The target was a WXG100 family type VII secretion target protein from Nocardia. Its site was a long, largely hydrophobic helical surface with adjoining loops and scattered polar residues.

Target sequence: MVDRVEVDPDQLERASVVTQELSDSVQGVGDRLRSRLEGLEDESNGQPWGDDTFGSKFVNGEDNNGYGTSKPNLLDGVDGISGTFNSFAVGQRDAVNELRSMDEQF

Starting minibinder, 83 residues: DSDKEDIIVRIILSIWYEAIIEILEIADKLGKIIKEFKKMFSDDKHKELKKKLDELKKEFEEKPDKFKEINDNLVENYKKLEE

Modelled complex:
């Protein structure tokens, strides 16, 4: 015969804290990446790669898929991943509240 | 135009790659938490919680793949500059 409750709300709540910490860590990586790239770019008026054929190909790529498009897409993607982890942490906390409410009813 | 521009691009790509590795390692840890969380809600008493879990799992699975695609694209473009 299986025990009445397979889920420990306190253990789940502790897991939600870890999930939120991971979300914060992802955001921190994104923030650091943004700051380091800005620092390198500011040293050369925003164009350290130059404005010749080499620099133009780095920034634009072959079909507008170079650094100029990839950088904002990556940074937006990092913000998105951080938001997804945060949403999961919120969902875990909601589940804790529901489990505790169900146990308290009886 | 010489070596300075190539050196700076290499530094940018190194910083970029390191950030991606850190994010993927963090995502791996979350994947383990999601797997354990799904085991906790295996019965039918928690249908609504299972729905929320499935929705969040779908979001988690889709976003890291896009992240890898963006990185792979930039790396391929740089390799073509070396030709």
């Amino acid at each position: 015969m299986v025990d009445r409750v397979e889920v420990d709300p306190d253990q789940l709540e502790r897991a939600s804290v870890v999930t939120q910490e991971l979300s914060d860590s992802v955001q921190g990586v994104g923030d650091r990446l943004r700051s380091r790239l800005e620092g390198l770019e500011d040293e050369s008026n925003g164009q350290p790669w130059g404005d010749d054929t080499f620099g133009s190909k780095f920034v634009n790529g072959e079909d507008n898929n170079g650094y100029g498009t990839s950088k904002p897409n990556l940074l937006d993607g990092v913000d998105g991943i951080s938001g997804t982890f945060n949403s999961f942490a919120v969902g875990q906390r909601d589940a804790v509240n529901e489990l505790r409410s169900m146990d308290e009813q009886f | 135009d010489s070596d300075k521009e190539d050196i700076i691009v290499r530094i940018i790509l190194s910083i970029w790659y390191e950030a991606i590795i850190e994010i993927l390692e963090i995502a791996d840890k979350l994947g383990k938490i999601i797997k354990e969380f799904k085991k906790m809600f295996s019965d039918d008493k928690h249908k609504e919680l299972k729905k929320k879990l499935d929705e969040l799992k779908k979001e988690f699975e889709e976003k890291p793949d896009k992240f890898k695609e963006i990185n792979d694209n930039l790396v391929e473009n740089y390799k073509k500059l070396e030709e």

The binder laid two helices along this site, reaching from target W49, F54 and F58 at one end, past target L74 and I81, to target F85 and F88. All structures and binding effects described here were calculated and would have to be confirmed by experiment. Each trial was compared with the current lead, initially the starting design.

Trial 1 made H46N in the binder's connecting loop, and predicted binding was essentially unchanged. The histidine had grazed target L99, whereas the asparagine grazed target V7. Binder F37 and M40 lost packing against target Q92 and Q11, respectively, at no evident cost. The mutation was not kept.

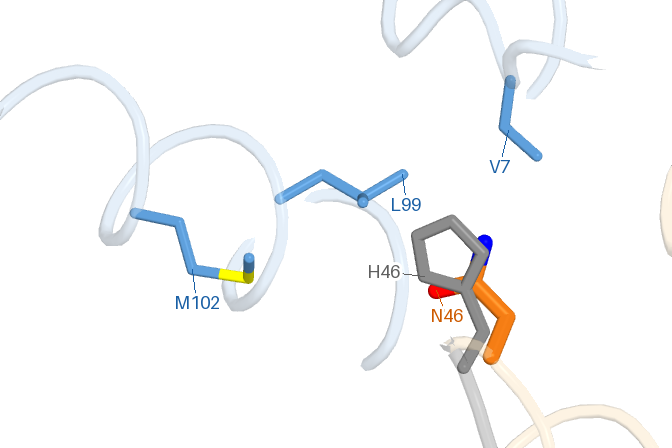
H46N with target V7, L99 and M102, showing the old side chain in gray, the new one in orange and target residues in blue. Only one of the repeated predictions is pictured each time, with dashes for its possible hydrogen bonds; some don't hold up in repeat predictions, and the text doesn't count them.

In trial 2, N77I in helix 2 left computed binding about level. The asparagine had hydrogen-bonded to target N65, including its backbone. Isoleucine, whose side chain cannot form such bonds, rested against target G61 instead. The new packing may have offset the polar loss, and N77 was retained.

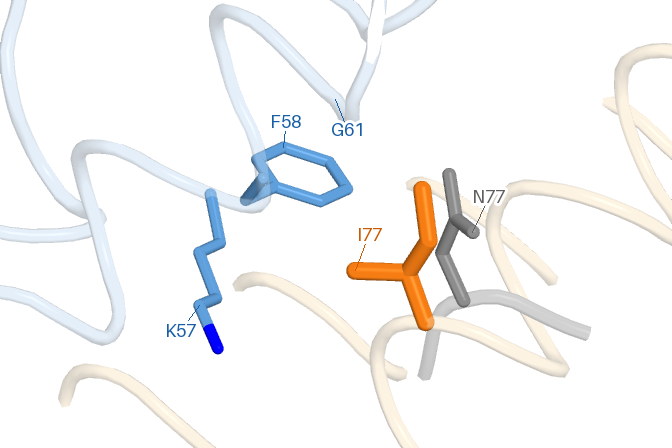
N77I with target K57, F58 and G61, with the old binder superimposed on the new pose.

Trial 3 tested D6E in helix 1, with no appreciable effect on predicted binding. The extra methylene preserved the charge and turned a marginal contact with target F54 into packing. An acidic side chain apparently gained little from this aromatic surface, and the starting design remained the current lead.

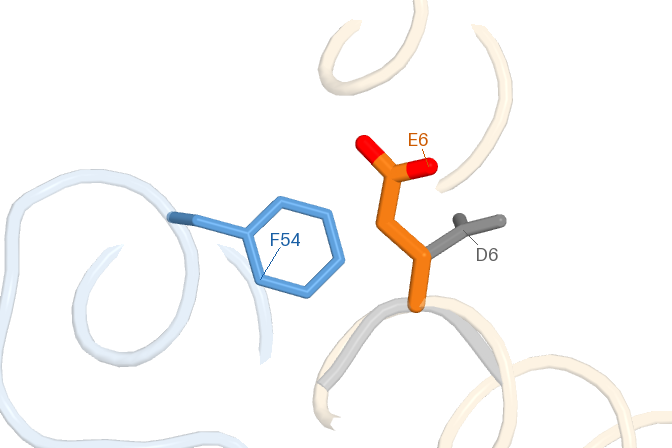
D6E beside target F54.

Trial 4 combined I26Y in helix 1 with K52D in helix 2 and was predicted to weaken binding. The tyrosine kept the isoleucine's contacts with target L22, S25 and V26 and added V29. Binder position 52 lost a faint contact with target D94, and binder L49 came away from target A95. Either ring bulk or an acid near target D94 could have been responsible, and both mutations were dropped.

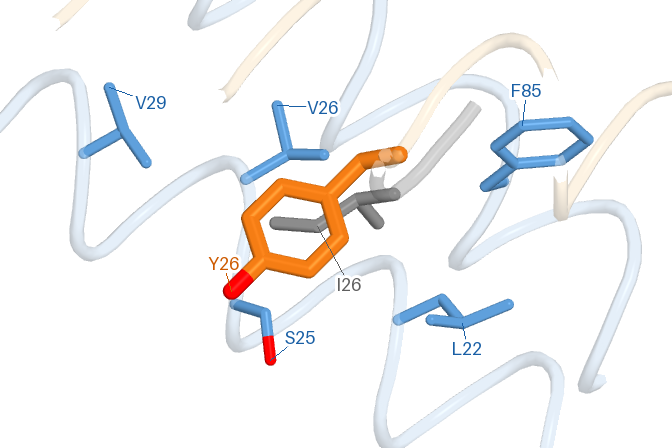
I26Y with target L22, S25, V26, V29 and F85.

With F67I in helix 2, trial 5 improved predicted binding. The phenylalanine had lain against target L74, V78 and I81, while the isoleucine met target L74 and G77. Contacts shifted elsewhere too: binder I26 reached target F85 and binder K45 formed a salt bridge with target D3, although binder L30 lost target F88. The smaller side chain may have let the helices settle more favorably. This design became the current lead.

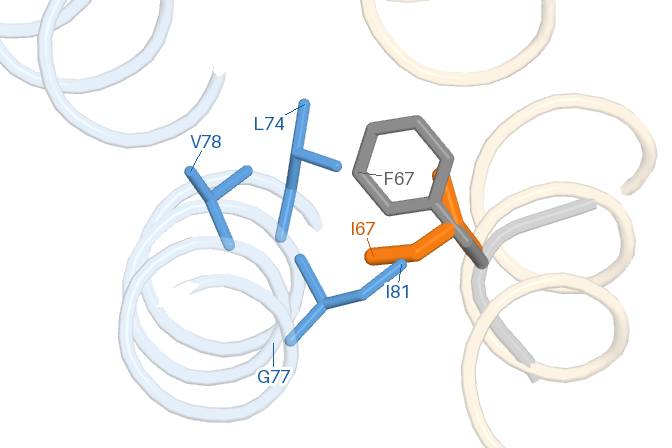
F67I with target L74, G77, V78 and I81.

Trial 6 introduced L30M and E36W in helix 1 with L56F and F60L in helix 2, and computed binding went up. The flexible methionine kept target T19, L22 and F85 and regained F88. The tryptophan reached target Q11, where the glutamate had lacked a stable partner. Binder position 56 went from contacting target S87 and F88 to T84, F85 and F88, while binder position 60 stayed on target F85. Better hydrophobic fit around the target's aromatic rings was a plausible cause, but no mutation was tested alone. All four were carried forward.

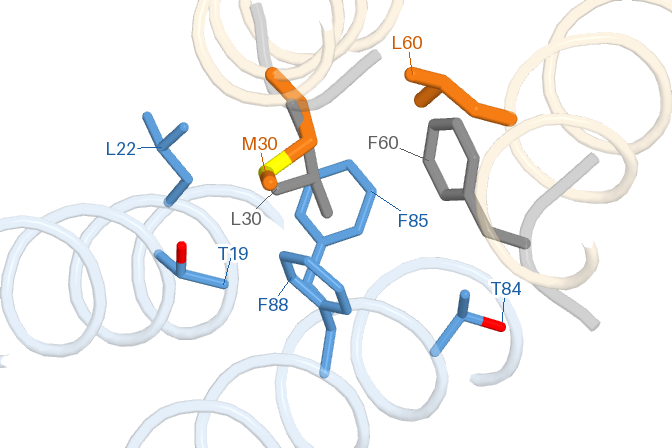
L30M and F60L with target T19, L22, T84, F85 and F88.

In trial 7, I23F in helix 1 made the design less likely to bind, by the model. The isoleucine had nestled among target V26, V29 and V78. The ring kept only target V26 and reached toward I81, while binder K63 lost its hydrogen bond to the backbone of target G80. This valine-lined patch seemed to suit a compact side chain, and I23 stayed.

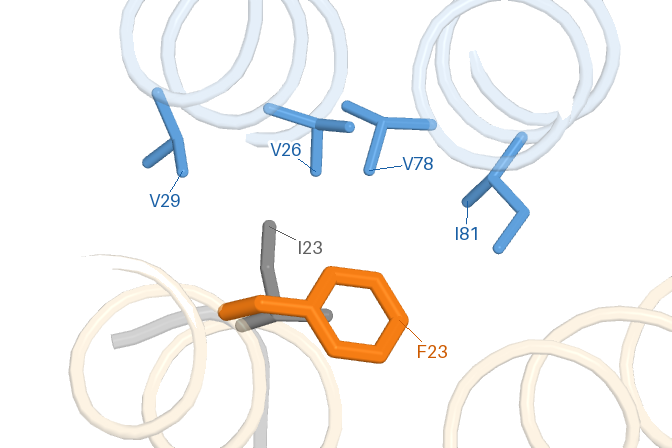
I23F with target V26, V29, V78 and I81.

Trial 8 paired L81I with E82K near the end of helix 2, and the design was predicted to bind more tightly. Isoleucine contacted target F54, K57 and F58 just as leucine had. The lysine only brushed target F54, where the glutamate had made no lasting contact. These small differences did not explain the gain. Both mutations entered the current lead.

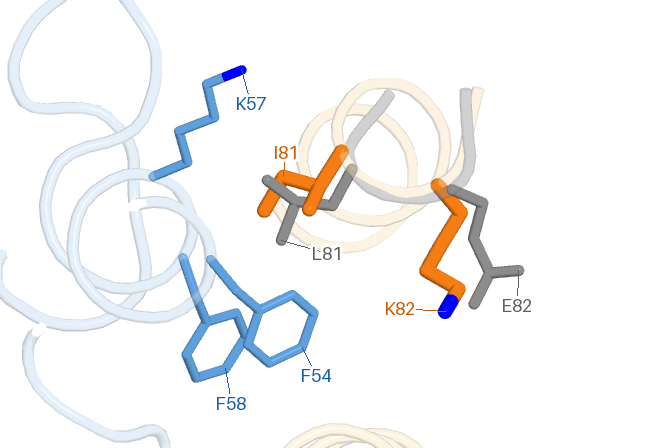
L81I and E82K with target F54, K57 and F58.

After L49K in helix 2, tested in trial 9, predicted binding was much the same. The leucine no longer had a consistent target contact, and the lysine formed a salt bridge with target E98. Exposed ion pairs often yield little because water competes for both charges, which may have applied here. The mutation was set aside.

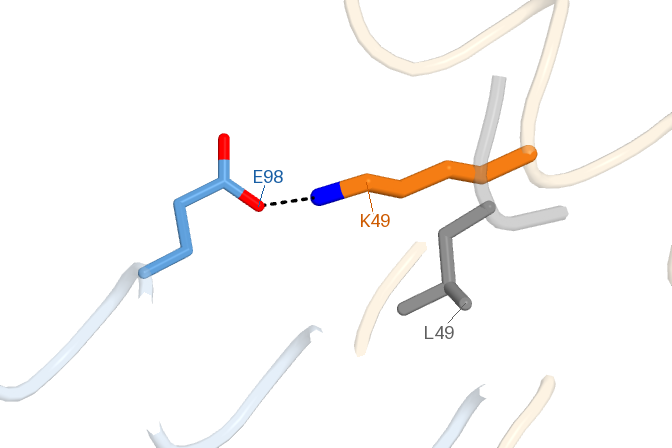
L49K beside target E98.

Trial 10 reversed a charge in helix 2 with E59R, and predicted binding was reduced. The glutamate had packed against target T84 and hydrogen-bonded to it, whereas the arginine found no stable partner. Loss of an acceptor for the threonine hydroxyl was the likely cost, and E59 was retained.

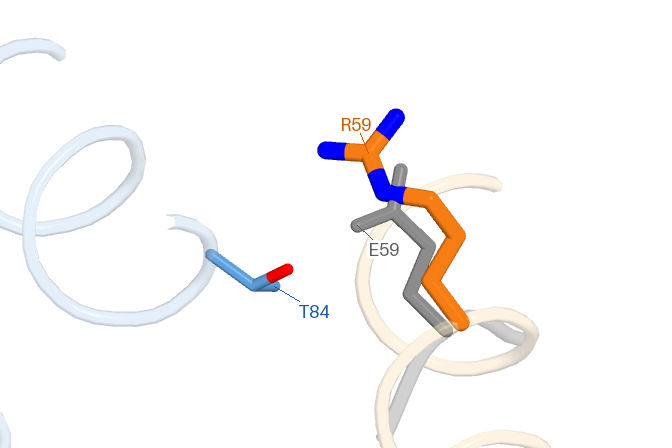
E59R beside target T84.

E5Q, near the start of helix 1, made little difference to computed binding in trial 11. The glutamate had sat close to the like charge of target D52. Glutamine hydrogen-bonded to that residue and to the backbone of target W49, but lost packing on target G50, while binder Y78 left target F54. These changes may have cancelled out, and the current lead stood.

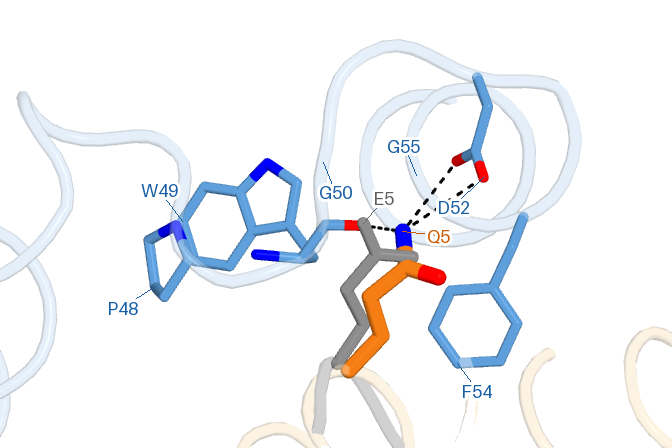
E5Q with target P48, W49, G50, D52, F54 and G55.

Trial 12 shortened a side chain in each helix through I20V and I81V, leaving predicted binding effectively unchanged. The valines kept the isoleucines' partners, target L74 for the first and target F54, K57 and F58 for the second. Both positions appeared to tolerate a smaller branched residue, but neither mutation was adopted.

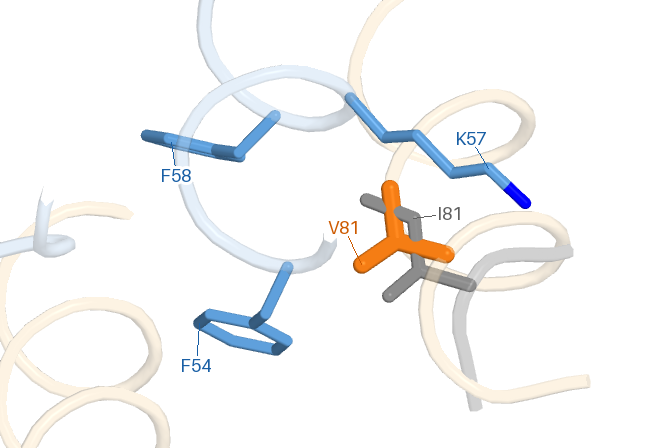
I81V with target F54, K57 and F58.

Trial 13 brought together L13F and A27Y in helix 1, S42G in the loop and K80E in helix 2, and computed binding went down. Binder position 13 still only grazed target F58, and position 42 remained out of contact. The tyrosine packed against target I81 and F85, where alanine had scarcely reached F85, but binder M30 lost target F88. K80E replaced a salt bridge to target E62 with neighboring negative charges. Repulsion or crowding by the tyrosine could have contributed, and the set was discarded.

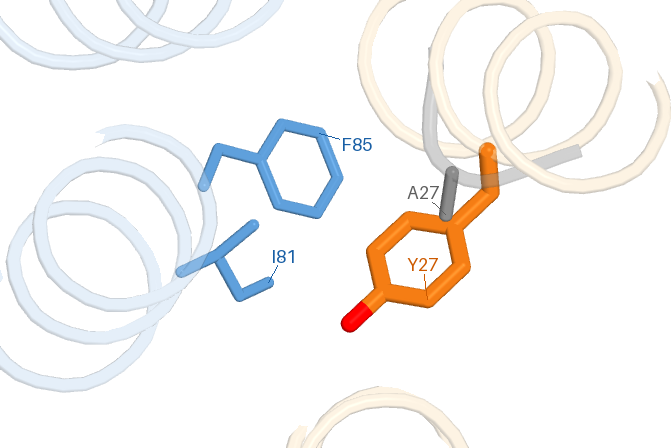
A27Y with target I81 and F85.

In trial 14, D43E in the loop and F56N, I70D and L74R in helix 2 greatly reduced predicted binding. Binder I70 had packed against target S70, N73 and L74, and the binder's own L74 against target F58, G66 and Y67. Their charged replacements made only glancing contacts. Binder N56 still met target F88, while E43 brought a previously unengaged position near the like charge of target E6. Putting charges into hydrophobic packing probably mattered, although the effects were not separated. None was kept.

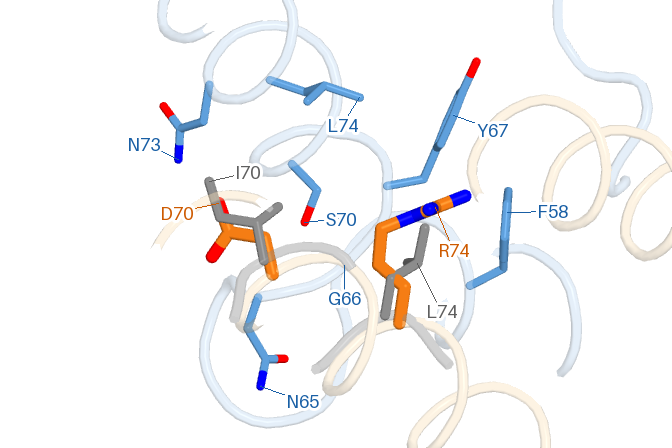
L74R and I70D with target F58, N65, G66, Y67, S70, N73 and L74.

Trial 15 placed V9W in helix 1, and the design was predicted to bind far more weakly. The valine had fitted against target F54 and F58, and the tryptophan added target W49 and G55. However, binder E5, I12 and L74 lost their respective contacts with target F54, W49 and F58. The large indole seemed to gain its contacts by displacing its neighbors, and V9 was retained.

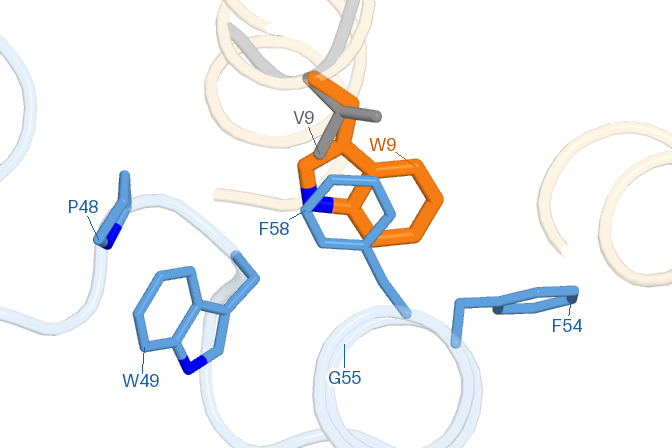
V9W with target P48, W49, F54, G55 and F58.

Trial 16 combined S42A in the loop with L49K in helix 2, and computed binding held roughly steady. Neither position had a persistent target contact before or after. The salt bridge to target E98 seen in trial 9 did not recur, suggesting that it was marginal. The pair was not carried forward.

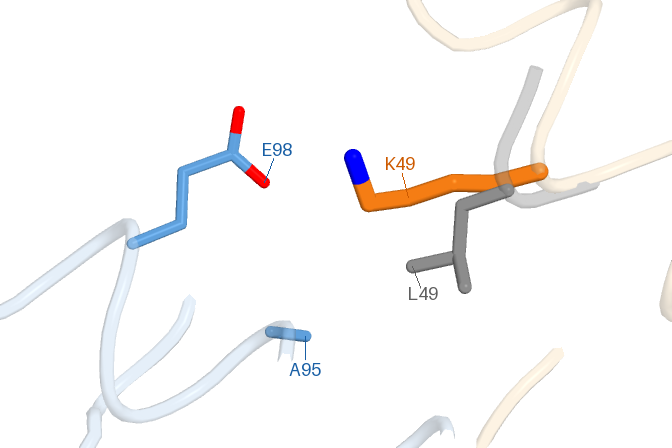
L49K with target A95 and E98.

The best design overall came from trial 8 and carried L30M, E36W, L56F, F60L, F67I, L81I and E82K. Its predicted binding was greatly improved over the start.

Final sequence: DSDKEDIIVRIILSIWYEAIIEILEIADKMGKIIKWFKKMFSDDKHKELKKKLDEFKKELEEKPDKIKEINDNLVENYKKIKE

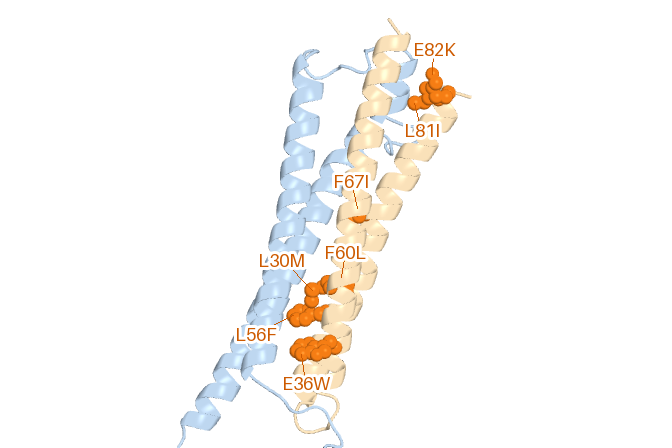
The final complex, with the target in pale blue, the binder in pale orange and side chains that differ from the start as orange spheres.

Overall, the predictions favored a continuous hydrophobic face with side chains sized to each patch. Compact aliphatic residues suited binder position 9 against target F54 and F58, position 23 among target V26, V29 and V78, and position 67 against target L74 and G77. Binder I70, L74 and I81 extended this face, and I12 and W16, which were never varied, lay against target L37 and Y67. Toward the other end, binder M30, F56 and L60 around target F85 and F88 were favored as a group with binder W36 on target Q11 and A15.

Among polar contacts, the predictions supported binder E59 as a hydrogen-bond partner for target T84 and, less certainly, binder K80 opposite target E62. Added polar bonds at binder positions 5 and 49 brought no clear benefit. The predictions disfavored large aromatics at binder positions 9 and 23. On the weaker evidence of combined mutations, they also argued against tyrosine at binder positions 26 and 27, acids beside target acids, and charges at binder positions 70 and 74.